# Substitutions in an antibody Fv against a phage-like protein

The target was a phage-like protein, or possibly one domain of it. Its binding site combined hydrophobic and polar residues on strands with a largely polar loop and a few helical positions.

Target sequence: MKAHVSSREYQDNGNKRIYTLTDGSVVIEYPNLPGKSRFNFFNHCGNTVHKNQQRVAMKQAVEHHKKQWKVKP

The binder was an antibody Fv, with its heavy chain (HC) and light chain (LC) each numbered sequentially.

Starting design: VH: EVQLVQSGAEVKKPGSSVKVSCKASGGTFSISEFSWVRQAPGQGLEWMGVIDLLSDFTNYAQKFQGRVTITADESTSTAYMELSSLRSEDTAVYYCARWQYDDDSDSAVAYWGQGTLVTVSS VL: NFMLTQPHSVSESPGKTVTISCTRSSGSIRTPNVQWYQQRPGSAPTTVIYDNNQRPSGVPDRFSGSIDSSSNSASLTISGLKTEDEADYYCQSKDVPELAEVFGGGTKLTVL

Co-folded model of the target and the binder:
């Protein structure tokens, strides 16, 4: 598998979550915003990721991280 | 070919508001990212904020938070920037910039509108 | 939260080479990538370099960009200077955690 979450940072009492992936890409989550505003995707160049397949892969990496984190004490 | 055409120059009084438009052609509007940047006479470029249409988020420079609103209308392929509570120091040329993404890579190139002069005077 | 610092002005003769620096105050110049914009007097900015060292279509190959991790800076190099290159030049990078863009203060290039 390509990239996975290598670090995370919570800001604004958890209302802004920053996930850095192993390839240098970044996902920023606003868990309280609806729909497409919840996740923002940036590649390692700092540019917004527009391709749907790449956005899906990055979101899946965040969701896999959340599952592993949820299982841990 | 990406083109951005902005609305014409405006003269405003202090305390009023201005709404500048930026009509885009070329590319796919719904996956566009638009930045607004201003330039006071003789000064450098100052970032004001961004709208990302794919993720439907906006963000503003702290200096303008509470006075600036950036929106877009997909039906007319137009982005807007509204600045309220105008002061004389808001006199500037206001630019929109559209980030054009390459279909074959994650690269992006910014293309700029021609600018809109807003003069705030008593 | 970082600043990009450029020299106020540079000058050089036609046919020569000039380099304009852009130094980042904190974090790495390597990520996110650096853009360079040219603004001729009375005109809107145009992109001359994106992604550190890439040229948009139509920008001559005498324009080049580079980064240097040891000085934490980016450089725009213009060789074979022409009078039409006389302009203001701005570097820019995104601040991804802050969802913002940061511009350098600009450099006035005079071609004498």
């Amino acid at each position: 598998m390509k990239a996975h979450v290598s670090s995370r940072e919570y800001q604004d009492n958890g209302n802004k979550r920053i996930y850095t992936l192993t390839d240098g890409s970044v996902v920023i989550e606003y868990p309280n915003l609806p729909g497409k505003s919840r996740f923002n995707f940036f590649n390692h160049c700092g540019n917004t990721v527009h391709k749907n397949q790449q956005r899906v892969a990055m979101k899946q990496a965040v969701e896999h991280h959340k599952k592993q984190w949820k299982v841990k004490p | 070919e990406v083109q951005l055409v902005q609305s014409g120059a405006e003269v405003k009084k202090p305390g009023s508001s201005v709404k500048v438009s930026c009509k885009a052609s070329g590319g796919t509007f719904s996956i566009s990212e638009f930045s607004w940047v201003r330039q006071a006479p003789g000064q450098g470029l100052e970032w004001m904020g961004v709208i990302d249409l794919l993720s439907d988020f906006t963000n503003y420079a702290q200096k303008f938070q509470g006075r600036v609103t950036i929106t877009a209308d997909e039906s007319t392929s137009t982005a807007y920037m509204e600045l309220s509570s105008l002061r004389s120091e808001d006199t500037a040329v206001y630019y929109c910039a559209r980030w054009q993404y390459d279909d074959d890579s994650d690269s992006a190139v910014a293309y700029w509108g021609q600018g809109t002069l807003v003069t705030v005077s008593s | 939260n970082f600043m990009l610092t450029q020299p106020h002005s540079v000058s050089e003769s036609p046919g020569k080479t000039v380099t304009i620096s852009c130094t980042r105050s904190s974090g790495s110049i390597r990520t996110p990538n650096v853009q360079w914009y040219q603004q001729r007097p009375g005109s809107a900015p145009t992109t001359v370099i994106y992604d550190n060292n890439q040229r948009p279509s139509g920008v001559p190959d005498r324009f080049s960009g580079s980064i240097d991790s040891s000085s934490n800076s980016a450089s725009l190099t213009i060789s074979g200077l022409k009078t039409e290159d006389e302009a203001d030049y701005y570097c820019q990078s995104k601040d991804v955690p802050e969802l913002a863009e940061v511009f350098g203060g600009g450099t006035k290039l005079t071609v004498l």

All structures and changes in binding were computed, and none was checked by experiment. Each step modified the running best and was compared with it.

## Step 1: LC L99Y

On a first look, LC L99Y was predicted to help binding. In CDR-L3, leucine had rested against target Ile28, Tyr30 and Phe42, whereas tyrosine lay against Asn40 and Phe42. HC Ser55 also gained a hydrogen bond to target Asn40, and HC Phe57 reached target Leu33, so the benefit may have been indirect. The variant became the running best.

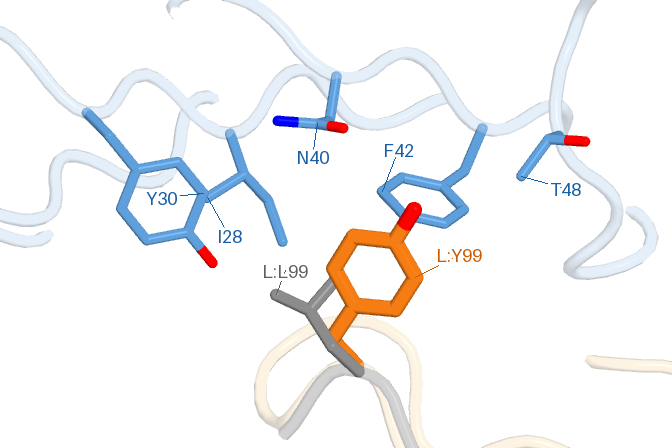
LC L99Y, with the old side chain gray, the new one orange, and target Ile28, Tyr30, Asn40, Phe42 and Thr48 blue. These views use one predicted model apiece and draw its polar contacts as dashes; the text follows the consensus of the predictions, so the two can differ.

## Step 2: HC Y101P

The HC Y101P variant was a keeper, modelled to bind better. The CDR-H3 tyrosine had hydrogen-bonded to target Thr48 and touched His50; proline kept only the His50 contact. However, HC Ile31 now met target His50, and HC Asp106 bonded to target His44. Proline restricts the backbone and may have favored a better-fitting loop shape.

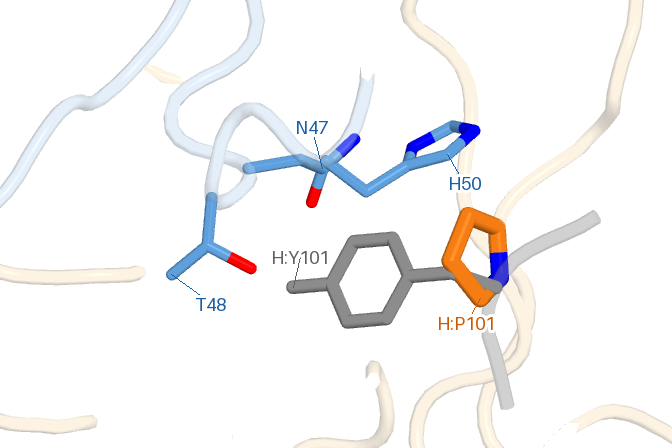
HC Y101P beside target Asn47, Thr48 and His50.

## Step 3: LC Y99L

The complex with LC Y99L was computed to be about as tight as the running best. Leucine gave up tyrosine's hydrogen bond to target Asn40, regained Ile28 and kept Phe42, while contacts elsewhere came and went. The contacts did not explain why reversing step 1 cost nothing apparent. LC Tyr99 stayed.

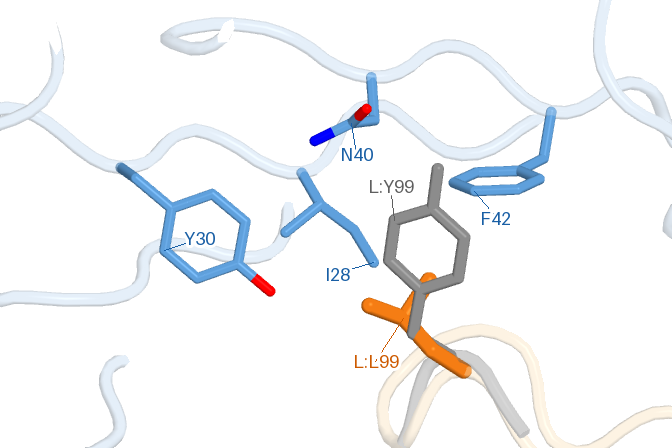
LC Y99L among target Ile28, Tyr30, Asn40 and Phe42.

## Step 4: LC K94L

With LC K94L, engagement of the target was expected to be severely impaired. The CDR-L3 lysine had donated a hydrogen bond to target Asn47, which a leucine side chain cannot do. The variant could not be placed reliably on the target, so that explanation remained tentative. It was discarded.

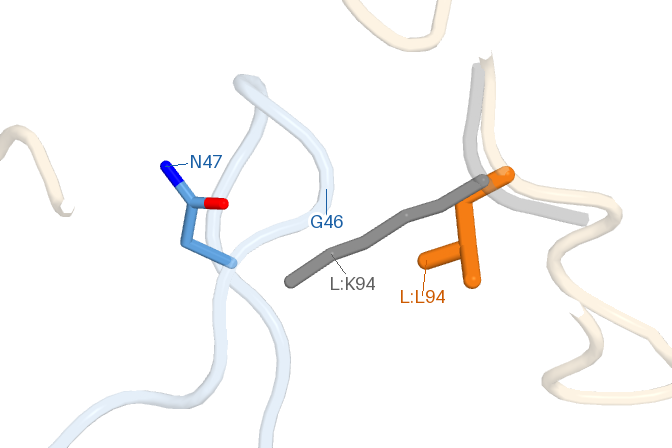
LC K94L overlaid on the earlier design's pose, near target Gly46 and Asn47.

## Step 5: LC N33S

In the prediction, LC N33S seemed to help binding. Like asparagine, serine at this CDR-L1 position sat against target Cys45 and bonded to it backbone to backbone. It also added a hydrogen bond from its side chain to that backbone, suggesting that a short hydroxyl group suited the close approach. It was carried forward.

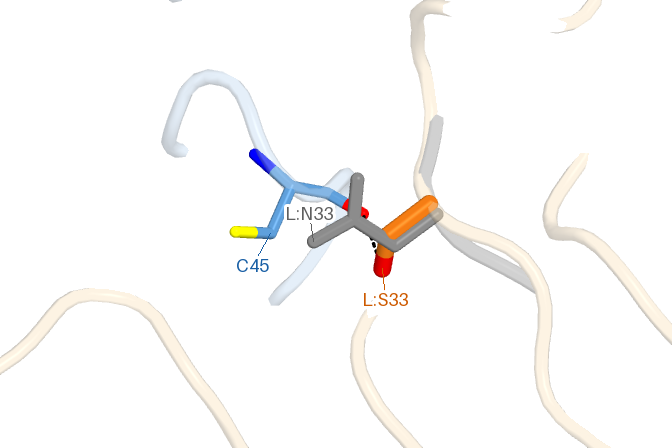
LC N33S next to target Cys45.

## Step 6: HC D56G

The HC D56G variant brought no predicted gain or loss. The CDR-H2 aspartate had touched target Lys36 and made a backbone hydrogen bond with Ser37, while glycine held no lasting contact. Some hydrogen bonds elsewhere disappeared too, so the contacts did not readily explain the tolerance. HC Asp56 stayed.

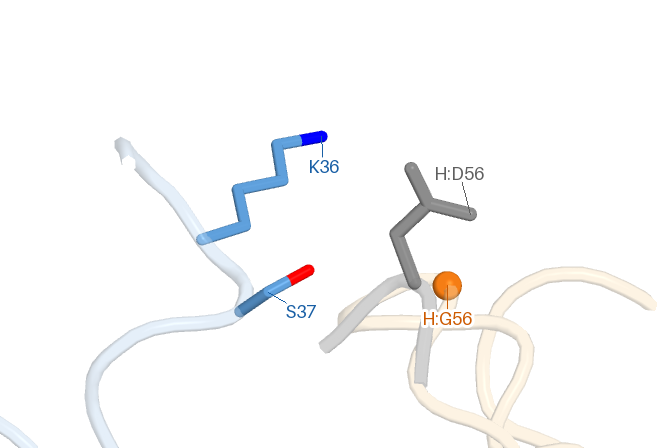
HC D56G near target Lys36 and Ser37.

## Step 7: LC K94N

The complex with LC K94N was modelled as less tight than the running best. Asparagine bonded to the backbone of target Gly46 in place of Asn47, and other binder residues lost contacts with target His50, Asn40 and Cys45. Together with step 4, this suggested that lysine's reach or charge mattered beyond simple polarity. Lysine was retained.

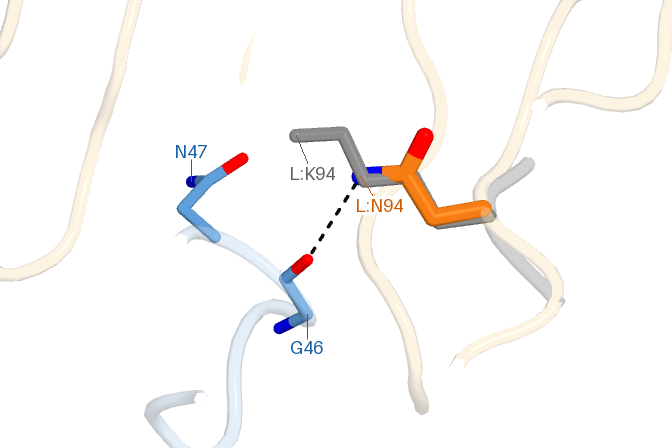
LC K94N beside target Gly46 and Asn47.

## Step 8: HC E33D

Once the binder took on HC E33D, its engagement was expected to improve. The shorter CDR-H1 acid kept the hydrogen bond to target Thr48 and also nestled against it, perhaps allowing a closer fit. HC Ser55 gained a bond to target Arg55, although LC Ser33 lost its added bond to target Cys45. The substitution joined the running best.

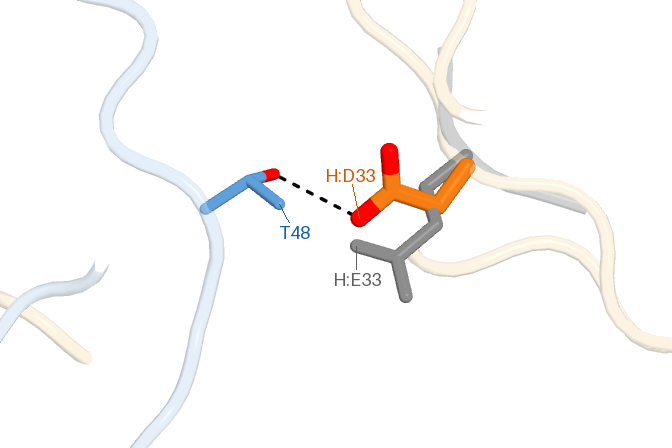
HC E33D next to target Thr48.

## Step 9: HC D52F + LC Y99L

HC D52F + LC Y99L appeared to strengthen predicted binding. In CDR-H2, aspartate had only grazed target Asn40 and Thr48, whereas phenylalanine met Phe42. LC Leu99 exchanged target Asn40 for Ile28 and Tyr30 while keeping Phe42, so the pair plausibly covered this hydrophobic patch better.

LC Y99L alone had been neutral in an earlier background, which pointed toward the phenylalanine, but HC D52F was never tested separately. Both were carried forward.

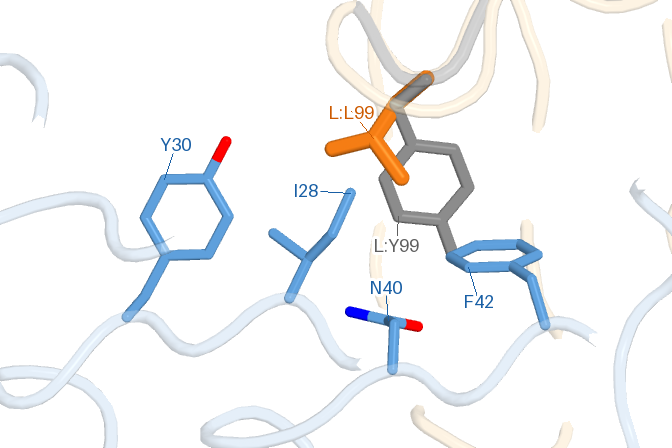
LC Y99L with target Ile28, Tyr30, Asn40 and Phe42.

## Step 10: HC Q100D

The HC Q100D variant came out even in computed binding. Neither residue at this CDR-H3 position made persistent contact with the target, which probably explained why the added charge mattered little. Glutamine stayed.

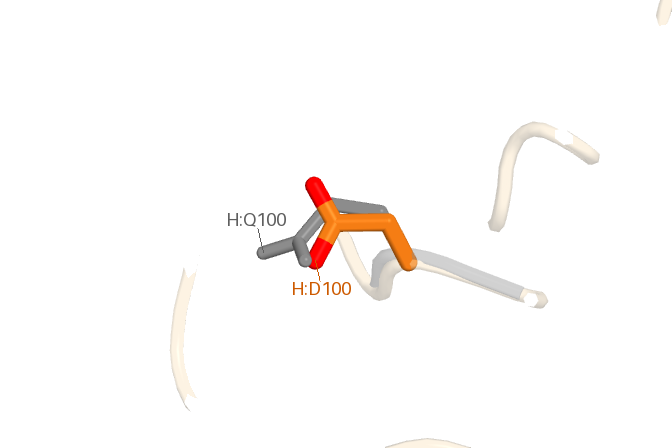
HC Q100D, with no target residue close enough to draw.

## Step 11: HC D106N

The complex with HC D106N was predicted to hold about as tightly as the running best. In CDR-H3, asparagine preserved the backbone hydrogen bonds with target Asn43 and Asn47, as well as the bond to His44. Shape and hydrogen bonding therefore seemed more important than charge. Aspartate was retained.

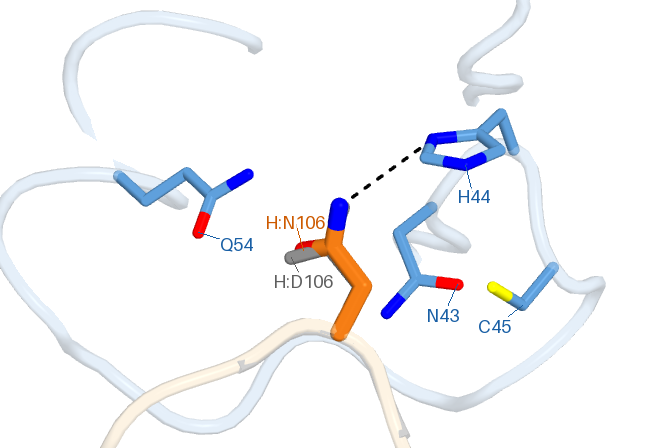
HC D106N near target Asn43, His44, Cys45 and Gln54.

## Step 12: HC F57N + HC S107N

With HC F57N + HC S107N, engagement was expected to be preserved. The CDR-H2 phenylalanine had lain against target Tyr30, Leu33 and Asn40; asparagine kept Tyr30 and hydrogen-bonded to Asn40 and the Ser37 backbone. HC position 107, in CDR-H3, only brushed the target with either residue. New polar contacts, including a salt bridge from HC Asp56 to target Lys36, may have offset the lost packing. Neither substitution was kept.

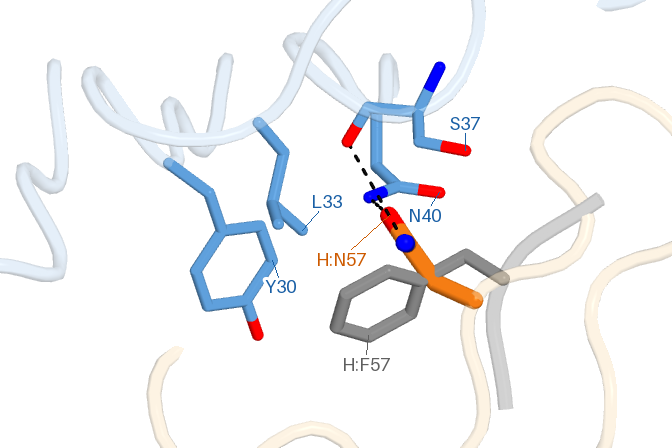
HC F57N among target Tyr30, Leu33, Ser37 and Asn40.

## Step 13: HC L53I

HC L53I looked neutral for modelled binding. The CDR-H2 leucine had scarcely reached target Lys36, and isoleucine made no stable contact, so there was apparently little to lose. The running best was unchanged.

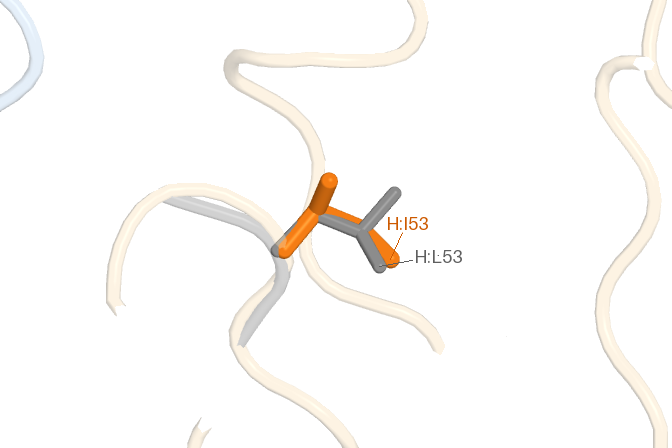
HC L53I, with no target residue near enough to show.

## Step 14: HC L54V

The HC L54V variant was neither better nor worse in predicted binding. Like leucine, valine at this CDR-H2 position leaned on target His50 and Arg55, suggesting that a smaller aliphatic group sufficed. Leucine stayed.

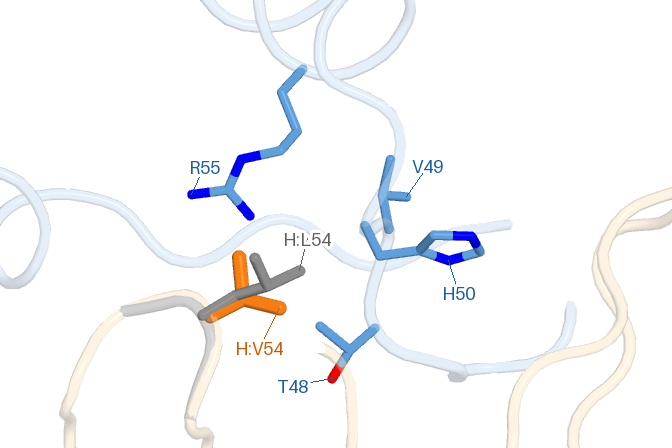
HC L54V beside target Thr48, Val49, His50 and Arg55.

## Step 15: LC P97I

The complex with LC P97I roughly matched the running best in computed affinity. Isoleucine kept the backbone hydrogen bond between CDR-L3 and target Lys16 and added contact with Ile18, while LC Ser33 lost its packing against target Cys45. These shifts may have cancelled out, and proline was retained.

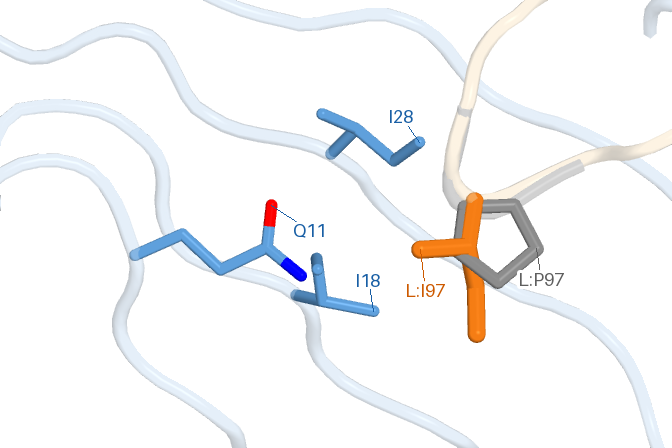
LC P97I near target Gln11, Ile18 and Ile28.

## Step 16: HC I31T + HC F52Y

A binder carrying HC I31T + HC F52Y was expected to engage the target about as well as before. Threonine in CDR-H1 still touched target His50, and tyrosine in CDR-H2 still met target Phe42. Both sites appeared to accept a hydroxyl group, at least in combination. The pair was not adopted.

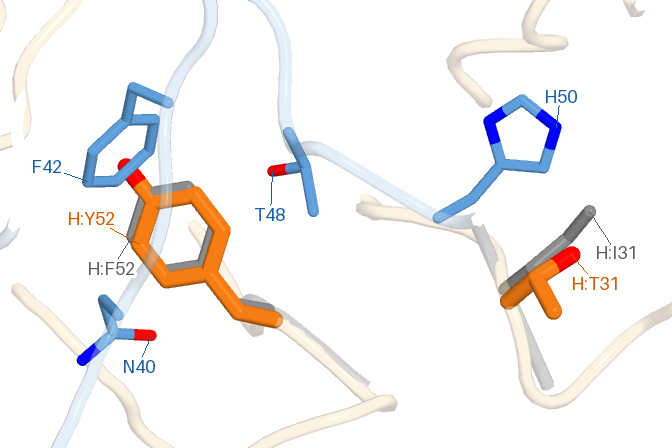
HC I31T + HC F52Y with target Asn40, Phe42, Thr48 and His50.

## The final design

The overall best was the variant from step 9, which differed from the start by HC E33D + HC D52F + HC Y101P + LC N33S. LC position 99 had returned to leucine. The design was predicted to bind far better than the start, and its interface was modelled with confidence.

Final sequence: VH: EVQLVQSGAEVKKPGSSVKVSCKASGGTFSISDFSWVRQAPGQGLEWMGVIFLLSDFTNYAQKFQGRVTITADESTSTAYMELSSLRSEDTAVYYCARWQPDDDSDSAVAYWGQGTLVTVSS VL: NFMLTQPHSVSESPGKTVTISCTRSSGSIRTPSVQWYQQRPGSAPTTVIYDNNQRPSGVPDRFSGSIDSSSNSASLTISGLKTEDEADYYCQSKDVPELAEVFGGGTKLTVL

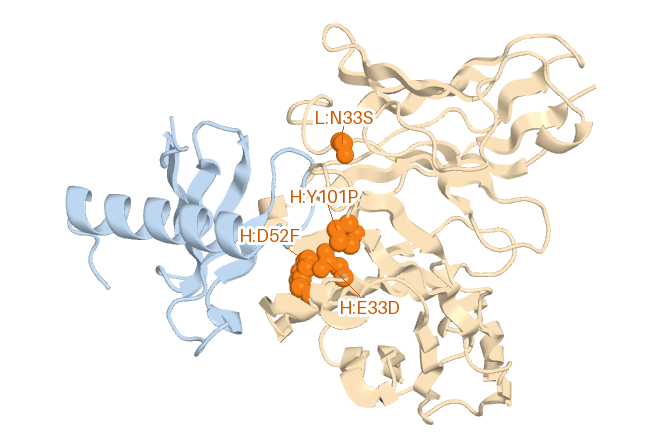
The final complex, with the target pale blue, the binder pale orange, and side chains that differ from the start as orange spheres.

## What the target wants from a binder

Along the target loop from Asn43 to His50, the predictions favored polar side chains of suitable length: a small serine at LC 33 for Cys45, a long lysine at LC 94 for Asn47, and a short aspartate at HC 33 for Thr48. They preferred proline to tyrosine at HC 101 and accepted either an acid or an amide at HC 106.

Around target Phe42, Ile28 and Tyr30, they favored hydrophobic cover, supplied by an aromatic residue at HC 52 together with LC Leu99. LC Val96 also contacted target Phe42 but was never varied.

The main thing to avoid was replacing LC Lys94, since both alternatives weakened predicted binding. Substitutions at positions with little target contact, and swaps that merely reproduced existing contacts, offered no predicted advantage.